The protein studied here is a nanobody, a single small antibody domain. Its target is alpha-ketoglutarate-dependent dioxygenase alkB homolog 7, a mitochondrial protein, in a form from Pancrustacea. The site posed a mixed chemical problem: exposed aromatic rings that favor greasy contacts sat among acidic and basic side chains, which penalize a partner that buries them without an answering charge or hydrogen bond. A binder had to satisfy both demands at once. The structures and binding outcomes below were all computed by models, and none was measured in an experiment.

Target sequence: MTVIEDFLNEDEERSLHEEVEPYMRRLRYEFDHWDDAIHGYRETERLHWNTQNASILQRVRDVAFPPGTPQLSLVHVLDLAKEGVIKPHIDSVRFCGNTIAGLSLLSDSVMRLIHEKNREQVVDILLKRRSLYIMRNTARYEFTHEILGNAHSKFGDQIIPRGRRISVICRNEPDTTTETK
Starting nanobody sequence: QVQLVESGGSLVQPGGSLRLSCAASGRLPSNVVIGWFRQAPGKEREFVAAIILSTGITNYADSAKGRFTLSRDNTKNTVYLQMNSLKPDDTAVYYCAAKRWYLNIDYESYIKYWGQGTQVTVSS

The two are predicted to dock like this:
Amino acid sequence: MTVIEDFLNEDEERSLHEEVEPYMRRLRYEFDHWDDAIHGYRETERLHWNTQNASILQRVRDVAFPPGTPQLSLVHVLDLAKEGVIKPHIDSVRFCGNTIAGLSLLSDSVMRLIHEKNREQVVDILLKRRSLYIMRNTARYEFTHEILGNAHSKFGDQIIPRGRRISVICRNEPDTTTETK
Amino acid sequence: QVQLVESGGSLVQPGGSLRLSCAASGRLPSNVVIGWFRQAPGKEREFVAAIILSTGITNYADSAKGRFTLSRDNTKNTVYLQMNSLKPDDTAVYYCAAKRWYLNIDYESYIKYWGQGTQVTVSS
């Protein structure tokens, strides 16, 4: 798993945030209704972005996906409330491929990876505000990942305050394309 | 609160066909996946097929490919599983389930919404 710090500058973060915020503001946070893995979240999928943000997202895609990789065109925007948590999970294998690339907006966070078969293998990863993470291969398929809640948000001995966090996530197609019949 | 109701299970002869329905009621997110699982007597519940309701993108287990077809009616929030060329090994209780598509549907412990099941029996 790779983290590129300062992938966005402050203006680029603001540009992305300003485009998604009017839509996100109209949504309610979901705490217990839909998902046992993620609490205190709201989300959307976006295909169309303004020119500046489309360019930012193209830069993400160029870094994260080898040329010729079939990519999912919809970009996932996930807004996690300050009180929200993402519990250990693996993203869809049936609808998402090898690579997940996510921008971190508004807050630092700690991502914890735990190996599914060897639970003693635990890796904490600091996701700085405005960084890009790229999760692929073993980290994508053999480790669960979570975002620590504010009450448990530590990296080593350092407390990492976790506020409201927006993820902007690009994914590629699964290795086997499923035809709609 | 979301509720899922399966229907259409019955007794059929080998080689026959059935169409199962899963009707979802309540507030559904735009990124919902409706999935079908089945559980034969004495076996663990297994994945059969799933569809992203907003896009119509499907995924099938190997045992279902070529014989089973998912379709949707978004005006009724209903998913249909057309099962053709049925075999005795397809005998099971069929459950529908609902989840956000971004999470791995194979992790049943994270699926909050299940139907009560409909029995399919394939017997000569």

Residues are numbered sequentially along each chain, so the binder's numbers do not follow an antibody scheme. In the starting model, the binder's first and second binding loops (CDR1 and CDR2) supplied mostly nonpolar contacts. Val32 and Pro29 packed against the target's Trp34, while Val33, Ala50, Ile52 and Ile57 packed against its Phe95. The long third loop, CDR3, handled much of the charge: the binder's Arg100 paired with the target's Asp35 and Glu43, and its Asp106 with the target's Arg94. This design was the first incumbent, the best so far, against which each mutant was compared.

Against the target, the I57F mutant was predicted to perform on par with the incumbent, which therefore stayed in place. Position 57 is in CDR2, where the binder's Ile57 packed on the target's Phe95. Phe57 packed on the same ring, so one nonpolar side chain had replaced another, which may be why little changed.

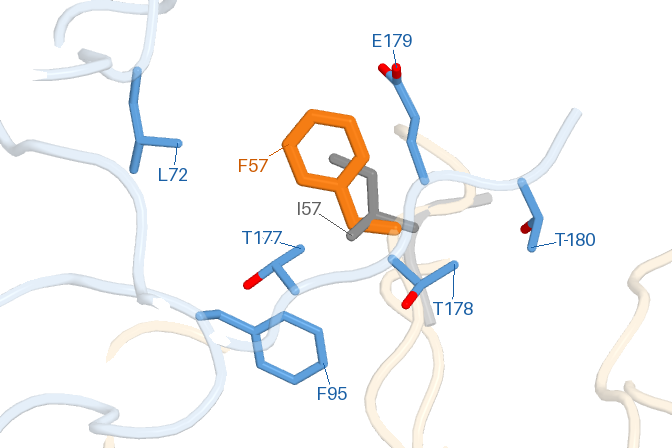
Close-up of I57F, with the old side chain in gray, the new one in orange, and the target's Leu72, Phe95, Thr177, Thr178, Glu179 and Thr180 in blue. The close-ups each come from a single predicted structure, whose polar contacts are dashed; some don't hold up in repeat predictions, and the text doesn't count them.

Assuming the binder acquired I57R and Y107K together, the complex was predicted to be more stable, and this double mutant became the new incumbent. In CDR2, Arg57 still packed on the target's Phe95 and added a hydrogen bond to that residue's backbone. In CDR3, Tyr107 had packed on the target's Ile90 and Glu116 and hydrogen-bonded to Glu116; Lys107 formed a salt bridge with Glu116 instead. A basic side chain plausibly suits that acidic residue, but the two substitutions were not separated, so neither can claim the gain.

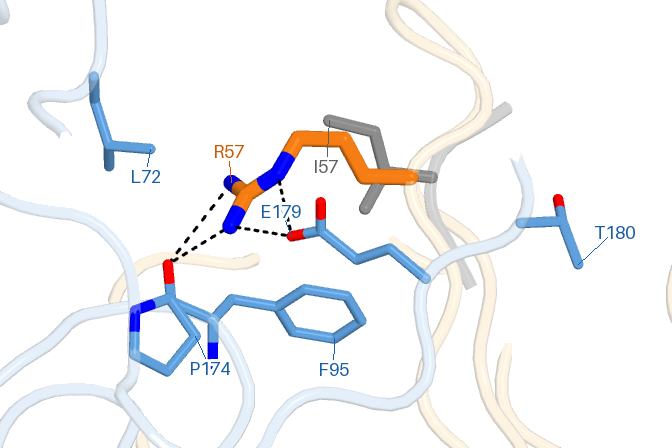
Close-up of the I57R substitution beside the target's Leu72, Phe95, Pro174, Glu179 and Thr180.

It was the mutant carrying A50T and I52V whose binding was assessed next, and that binding was predicted to be far weaker than the incumbent's. Neither substitution was kept. Both positions are in CDR2, where the binder's Ala50 and Ile52 had packed on the target's Phe95. The model could not place the mutant reliably, so there were no new contacts to interpret. Threonine is more polar than alanine, and valine is smaller than isoleucine; either change might have weakened the nonpolar patch, but the pair leaves the culprit unknown.

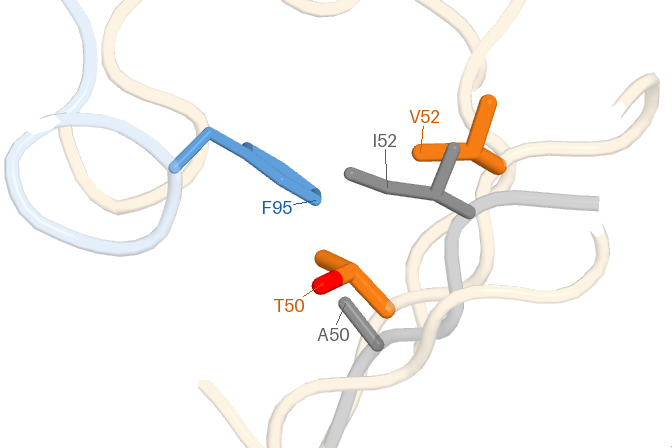
Close-up of A50T and I52V near the target's Phe95.

The effect of N104I combined with K107H on predicted binding was detrimental, and the incumbent stood. Both positions are in CDR3. Asn104 had shared a backbone-to-backbone hydrogen bond with the target's Ile90; Ile104 packed on that residue but lost the bond. Lys107 had paired with the target's Glu116, whereas His107 made no steady contact. Histidine is often uncharged near neutral pH, so a lost charge pair may have contributed, though the two effects cannot be divided.

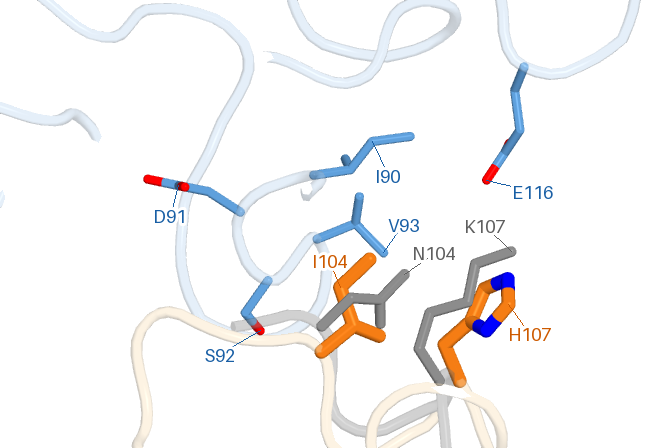
Close-up of N104I and K107H, with the target's Ile90, Asp91, Ser92, Val93 and Glu116.

With R57D in place, the binder appeared in the model to underperform the incumbent, so Arg57 was retained. Asp57 kept some packing on the target's Phe95 but lost the hydrogen bond to its backbone. Elsewhere, the binder's Trp101 lost its hydrogen bond to the target's Glu45. The substitution also replaced a long basic side chain with a short acidic one, and that reversal of charge was probably unwelcome here.

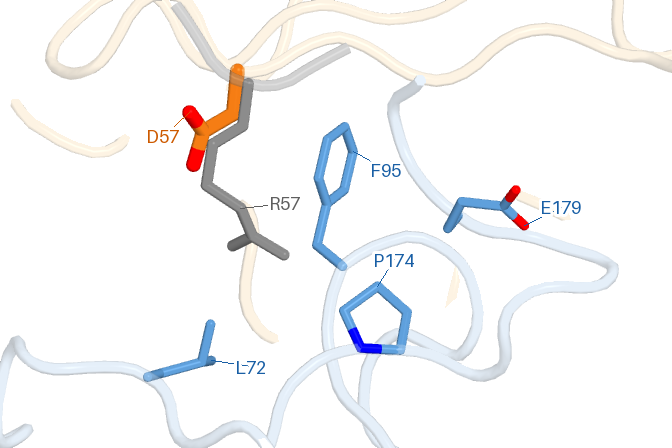
Close-up of R57D beside the target's Leu72, Phe95, Pro174 and Glu179.

With the incumbent as the baseline, K99I was predicted to raise affinity for the target, and it was carried forward. Position 99 opens the CDR3 contact region, and both the old lysine and the new isoleucine only grazed the target's Trp34. Other contacts shifted: the binder's Arg57 gained a salt bridge with the target's Glu173 and its Arg100 a hydrogen bond to Tyr41, while its Tyr102 lost contacts with Glu45 and Arg171. A nonpolar side chain may sit more comfortably beside tryptophan, but the local contacts do not really explain the gain.

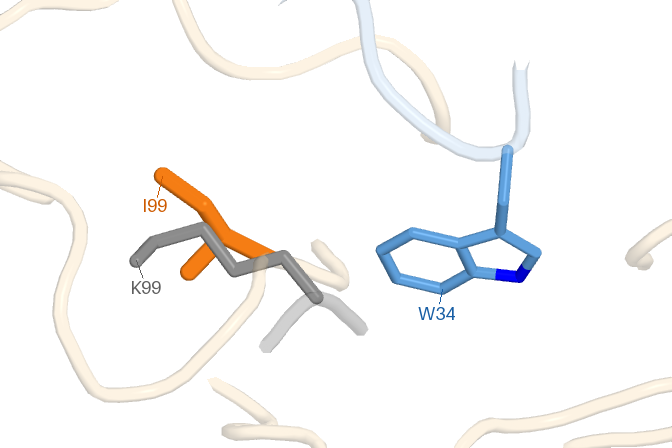
Close-up of K99I near the target's Trp34.

Against the target, the mutant with T58K and N59Y was predicted to perform far worse than the incumbent, and both substitutions were dropped. In CDR2, Thr58 had only skimmed the target's Phe95, and Lys58 made equally slight contact with Glu179, Thr180 and Lys181. The larger local change was at position 59. Asn59 had hydrogen-bonded to both the side chain and the backbone of the target's Arg94; Tyr59 packed on Arg94, Phe95 and Thr178 but made neither bond. Losing those polar contacts may have mattered, though this pair could not prove it.

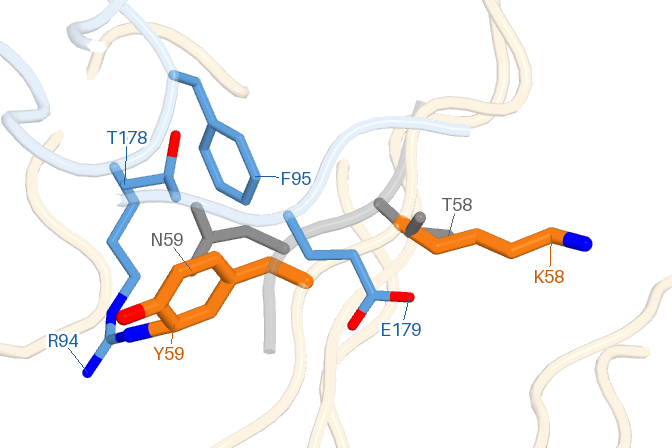
Close-up of N59Y and T58K, with the target's Arg94, Phe95, Thr178 and Glu179.

Assuming the binder acquired L103P and Y113F, both in CDR3, the complex was predicted to be as stable as before, so the incumbent did not change. Leu103 had packed on the target's Ala37 and His89, whereas Pro103 made only light contact with neighboring residues. Phe113 packed on the target's Trp34 just as Tyr113 had. Keeping an aromatic ring there may have helped preserve binding, but an effect of one substitution could also have hidden an opposite effect of the other.

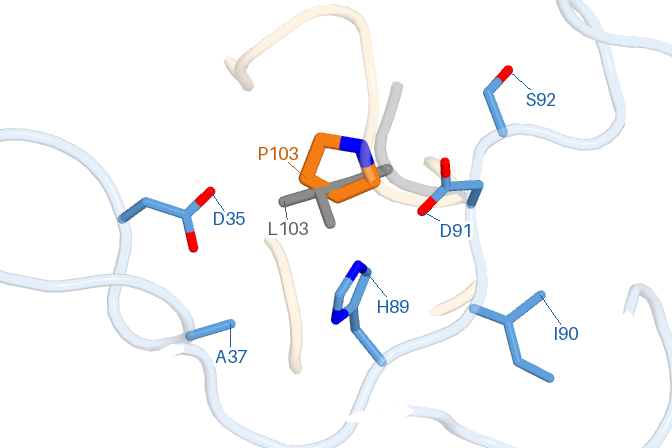
Close-up of L103P, with the target's Asp35, Ala37, His89, Ile90, Asp91 and Ser92.

It was the mutant with R57L and R100L whose binding was assessed next, and that binding was predicted to be on par with the incumbent's; the arginines stayed. Leu57 gave up the hydrogen bond to the backbone of the target's Phe95 and the salt bridge with its Glu173. In CDR3, Leu100 lost the pairing with the target's Asp35 and Glu43 and kept only packing on Trp34. So much lost charge pairing might have been expected to hurt, and the contacts do not explain why it did not.

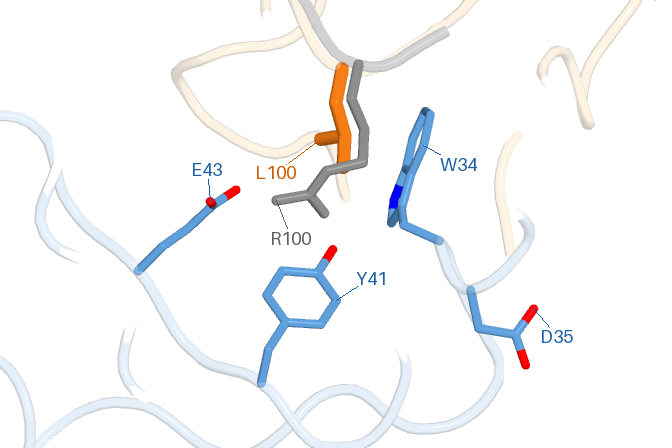
Close-up of R100L, with the target's Trp34, Asp35, Tyr41 and Glu43.

The effect of Y102S on predicted binding was neutral, and Tyr102 remained in the incumbent. This CDR3 tyrosine packed on the target's Ile38, Glu43 and His76 and hydrogen-bonded to Glu43. Ser102 lost all of that but kept the backbone-to-backbone hydrogen bond with the target's Ser92. The binder's neighboring Arg100 and Trp101 gained packing on Ile38 and His76 respectively, which may have compensated for the smaller side chain.

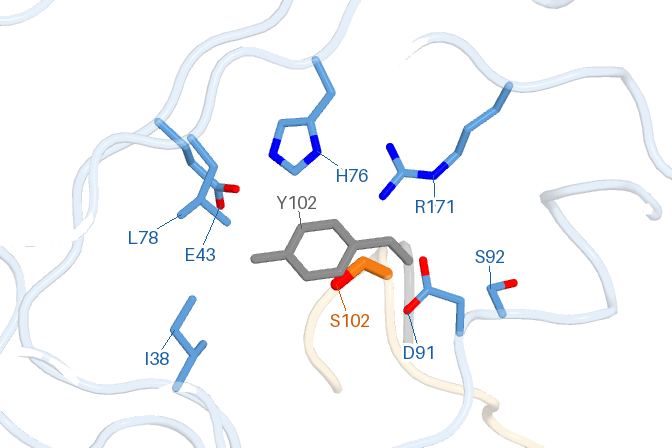
Close-up of Y102S, with the target's Ile38, Glu43, His76, Leu78, Asp91, Ser92 and Arg171.

With I52F and I105V in place, the binder appeared in the model to underperform the incumbent, and neither was adopted. Phe52, in CDR2, packed on the target's Phe95 as Ile52 had, and Val105, in CDR3, touched Arg94 as lightly as Ile105. Losses appeared elsewhere, including the binder's Arg27 salt bridge with the target's Glu30 and the backbone bond between Asn104 and Ile90. The bulkier phenylalanine may have fitted poorly, but the pairing leaves that unsettled.

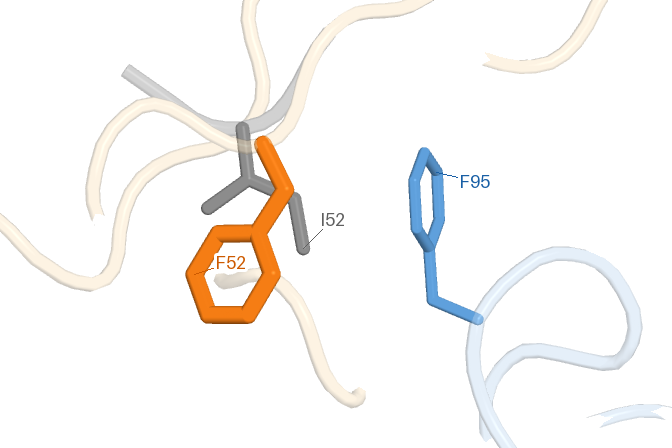
Close-up of I52F near the target's Phe95.

With the incumbent as the baseline, D106E was predicted to lower affinity for the target, so Asp106 was kept. In CDR3, both acids formed a salt bridge with the target's Arg94, but Glu106 lost the packing that Asp106 also had. Charge was conserved while length was not, which suggests that the shorter acid suited this spot better.

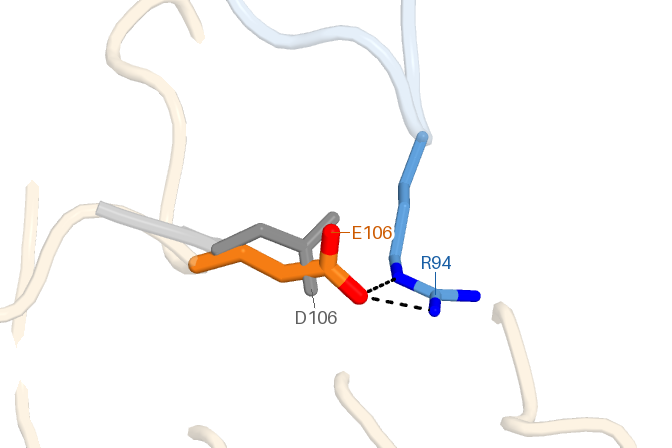
Close-up of D106E near the target's Arg94.

Against the target, the V33L mutant was predicted to perform better than the incumbent, and it took that place. Val33, in CDR1, had packed on the target's Phe95, and Leu33 did the same. Leucine's larger nonpolar side chain may simply have suited the aromatic ring better. The binder's Arg57 lost its salt bridge with the target's Glu173, so that bridge was evidently not needed for the predicted gain.

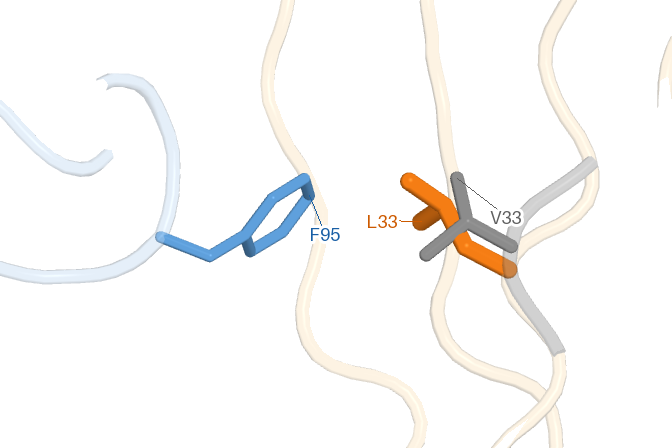
Close-up of V33L near the target's Phe95.

Assuming the binder acquired N59L, the complex was predicted to be far less stable, and Asn59 was retained. Leu59 still packed on the target's Arg94 and Phe95 but made neither of asparagine's hydrogen bonds to Arg94. Because this substitution stood alone, it supports the inference that a nonpolar side chain here cannot replace the polar contacts.

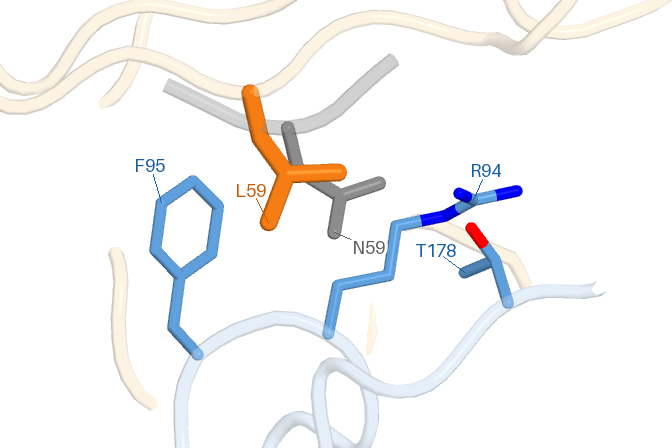
Close-up of N59L, with the target's Arg94, Phe95 and Thr178.

It was the mutant with T58M and Y102K whose binding was assessed next, and that binding was predicted to be weaker than the incumbent's. Both substitutions were set aside. Met58 gained packing on the target's Glu179 and a backbone-to-backbone hydrogen bond with it. Lys102 kept the backbone bond to Ser92 but lost tyrosine's hydrogen bond to Glu43, and its positive charge lay close to the target's Arg171. Repulsion between like charges is a likely contributor, although the effect of Met58 was not isolated.

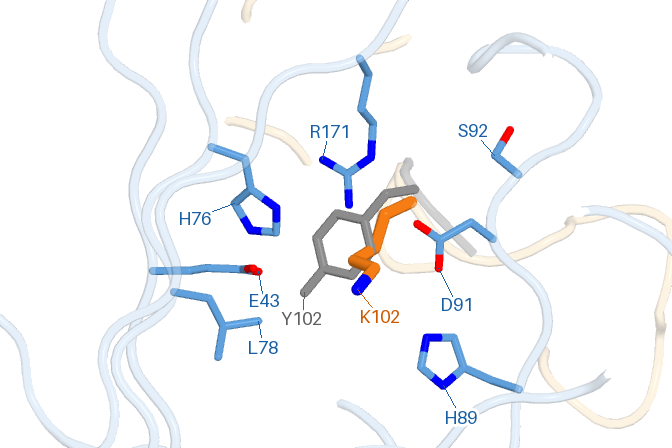
Close-up of Y102K, with the target's Glu43, His76, Leu78, His89, Asp91, Ser92 and Arg171.

The effect of T58L on predicted binding was neutral, and the incumbent kept Thr58. Leu58 packed on the target's Glu179, Thr180 and Lys181, where threonine had made only glancing contacts. These residues are largely polar or charged, so extra nonpolar contact with them may be worth little.

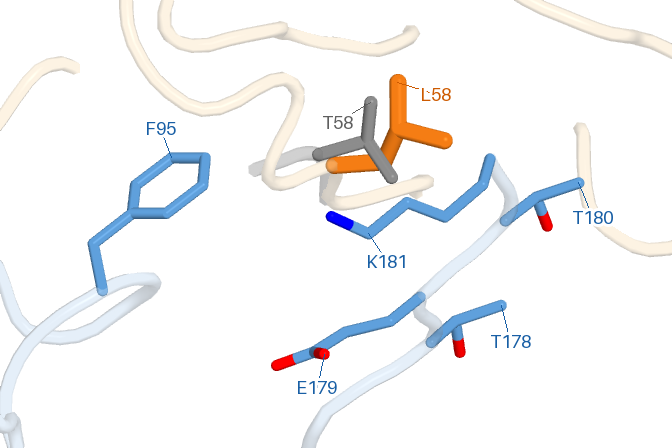
Close-up of T58L, with the target's Phe95, Thr178, Glu179, Thr180 and Lys181.

The overall best design was therefore the V33L mutant, which combined V33L, I57R, K99I and Y107K. It was predicted to bind far better than the starting nanobody.

Final nanobody sequence: QVQLVESGGSLVQPGGSLRLSCAASGRLPSNVLIGWFRQAPGKEREFVAAIILSTGRTNYADSAKGRFTLSRDNTKNTVYLQMNSLKPDDTAVYYCAAIRWYLNIDKESYIKYWGQGTQVTVSS

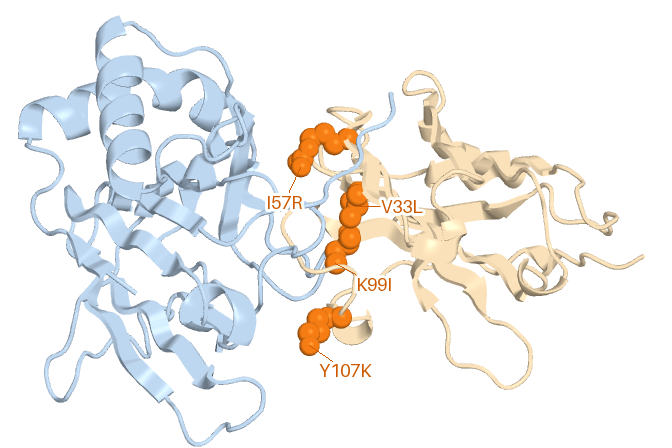
The whole final complex, with the target in pale blue, the binder in pale orange, and the side chains that differ from the start shown as orange spheres.

Taken together, the predictions favor a binder that meets the target's Phe95 with nonpolar side chains and its Arg94 with precise polar ones. At position 33, leucine was preferred to valine. Positions 50 and 52 are best left as alanine and isoleucine, since both pairs of substitutions that touched this patch were predicted to hurt, though no single change was isolated. Asn59 is the clearest requirement: both mutants that replaced it were predicted to be far worse, and leucine did so alone. Asp106 should stay a short acid facing Arg94.

Other positions call for more caution. At 57, an acidic side chain is best avoided; arginine arrived in a favorable pair, but nonpolar residues were also tolerated in the contexts tried. Lys107 offers a sensible partner for the target's Glu116, though its separate value is unproven. Isoleucine was favored over lysine at 99 for reasons the contacts leave unclear. At 102, serine was tolerated, while lysine near the target's Arg171 looks risky. Position 58 gained nothing from added nonpolar bulk. Visible contacts are thus an imperfect guide: the loss of Arg100's charge pairs, tested together with R57L, carried no predicted cost, whereas the loss of Asn59's hydrogen bonds accompanied a large one.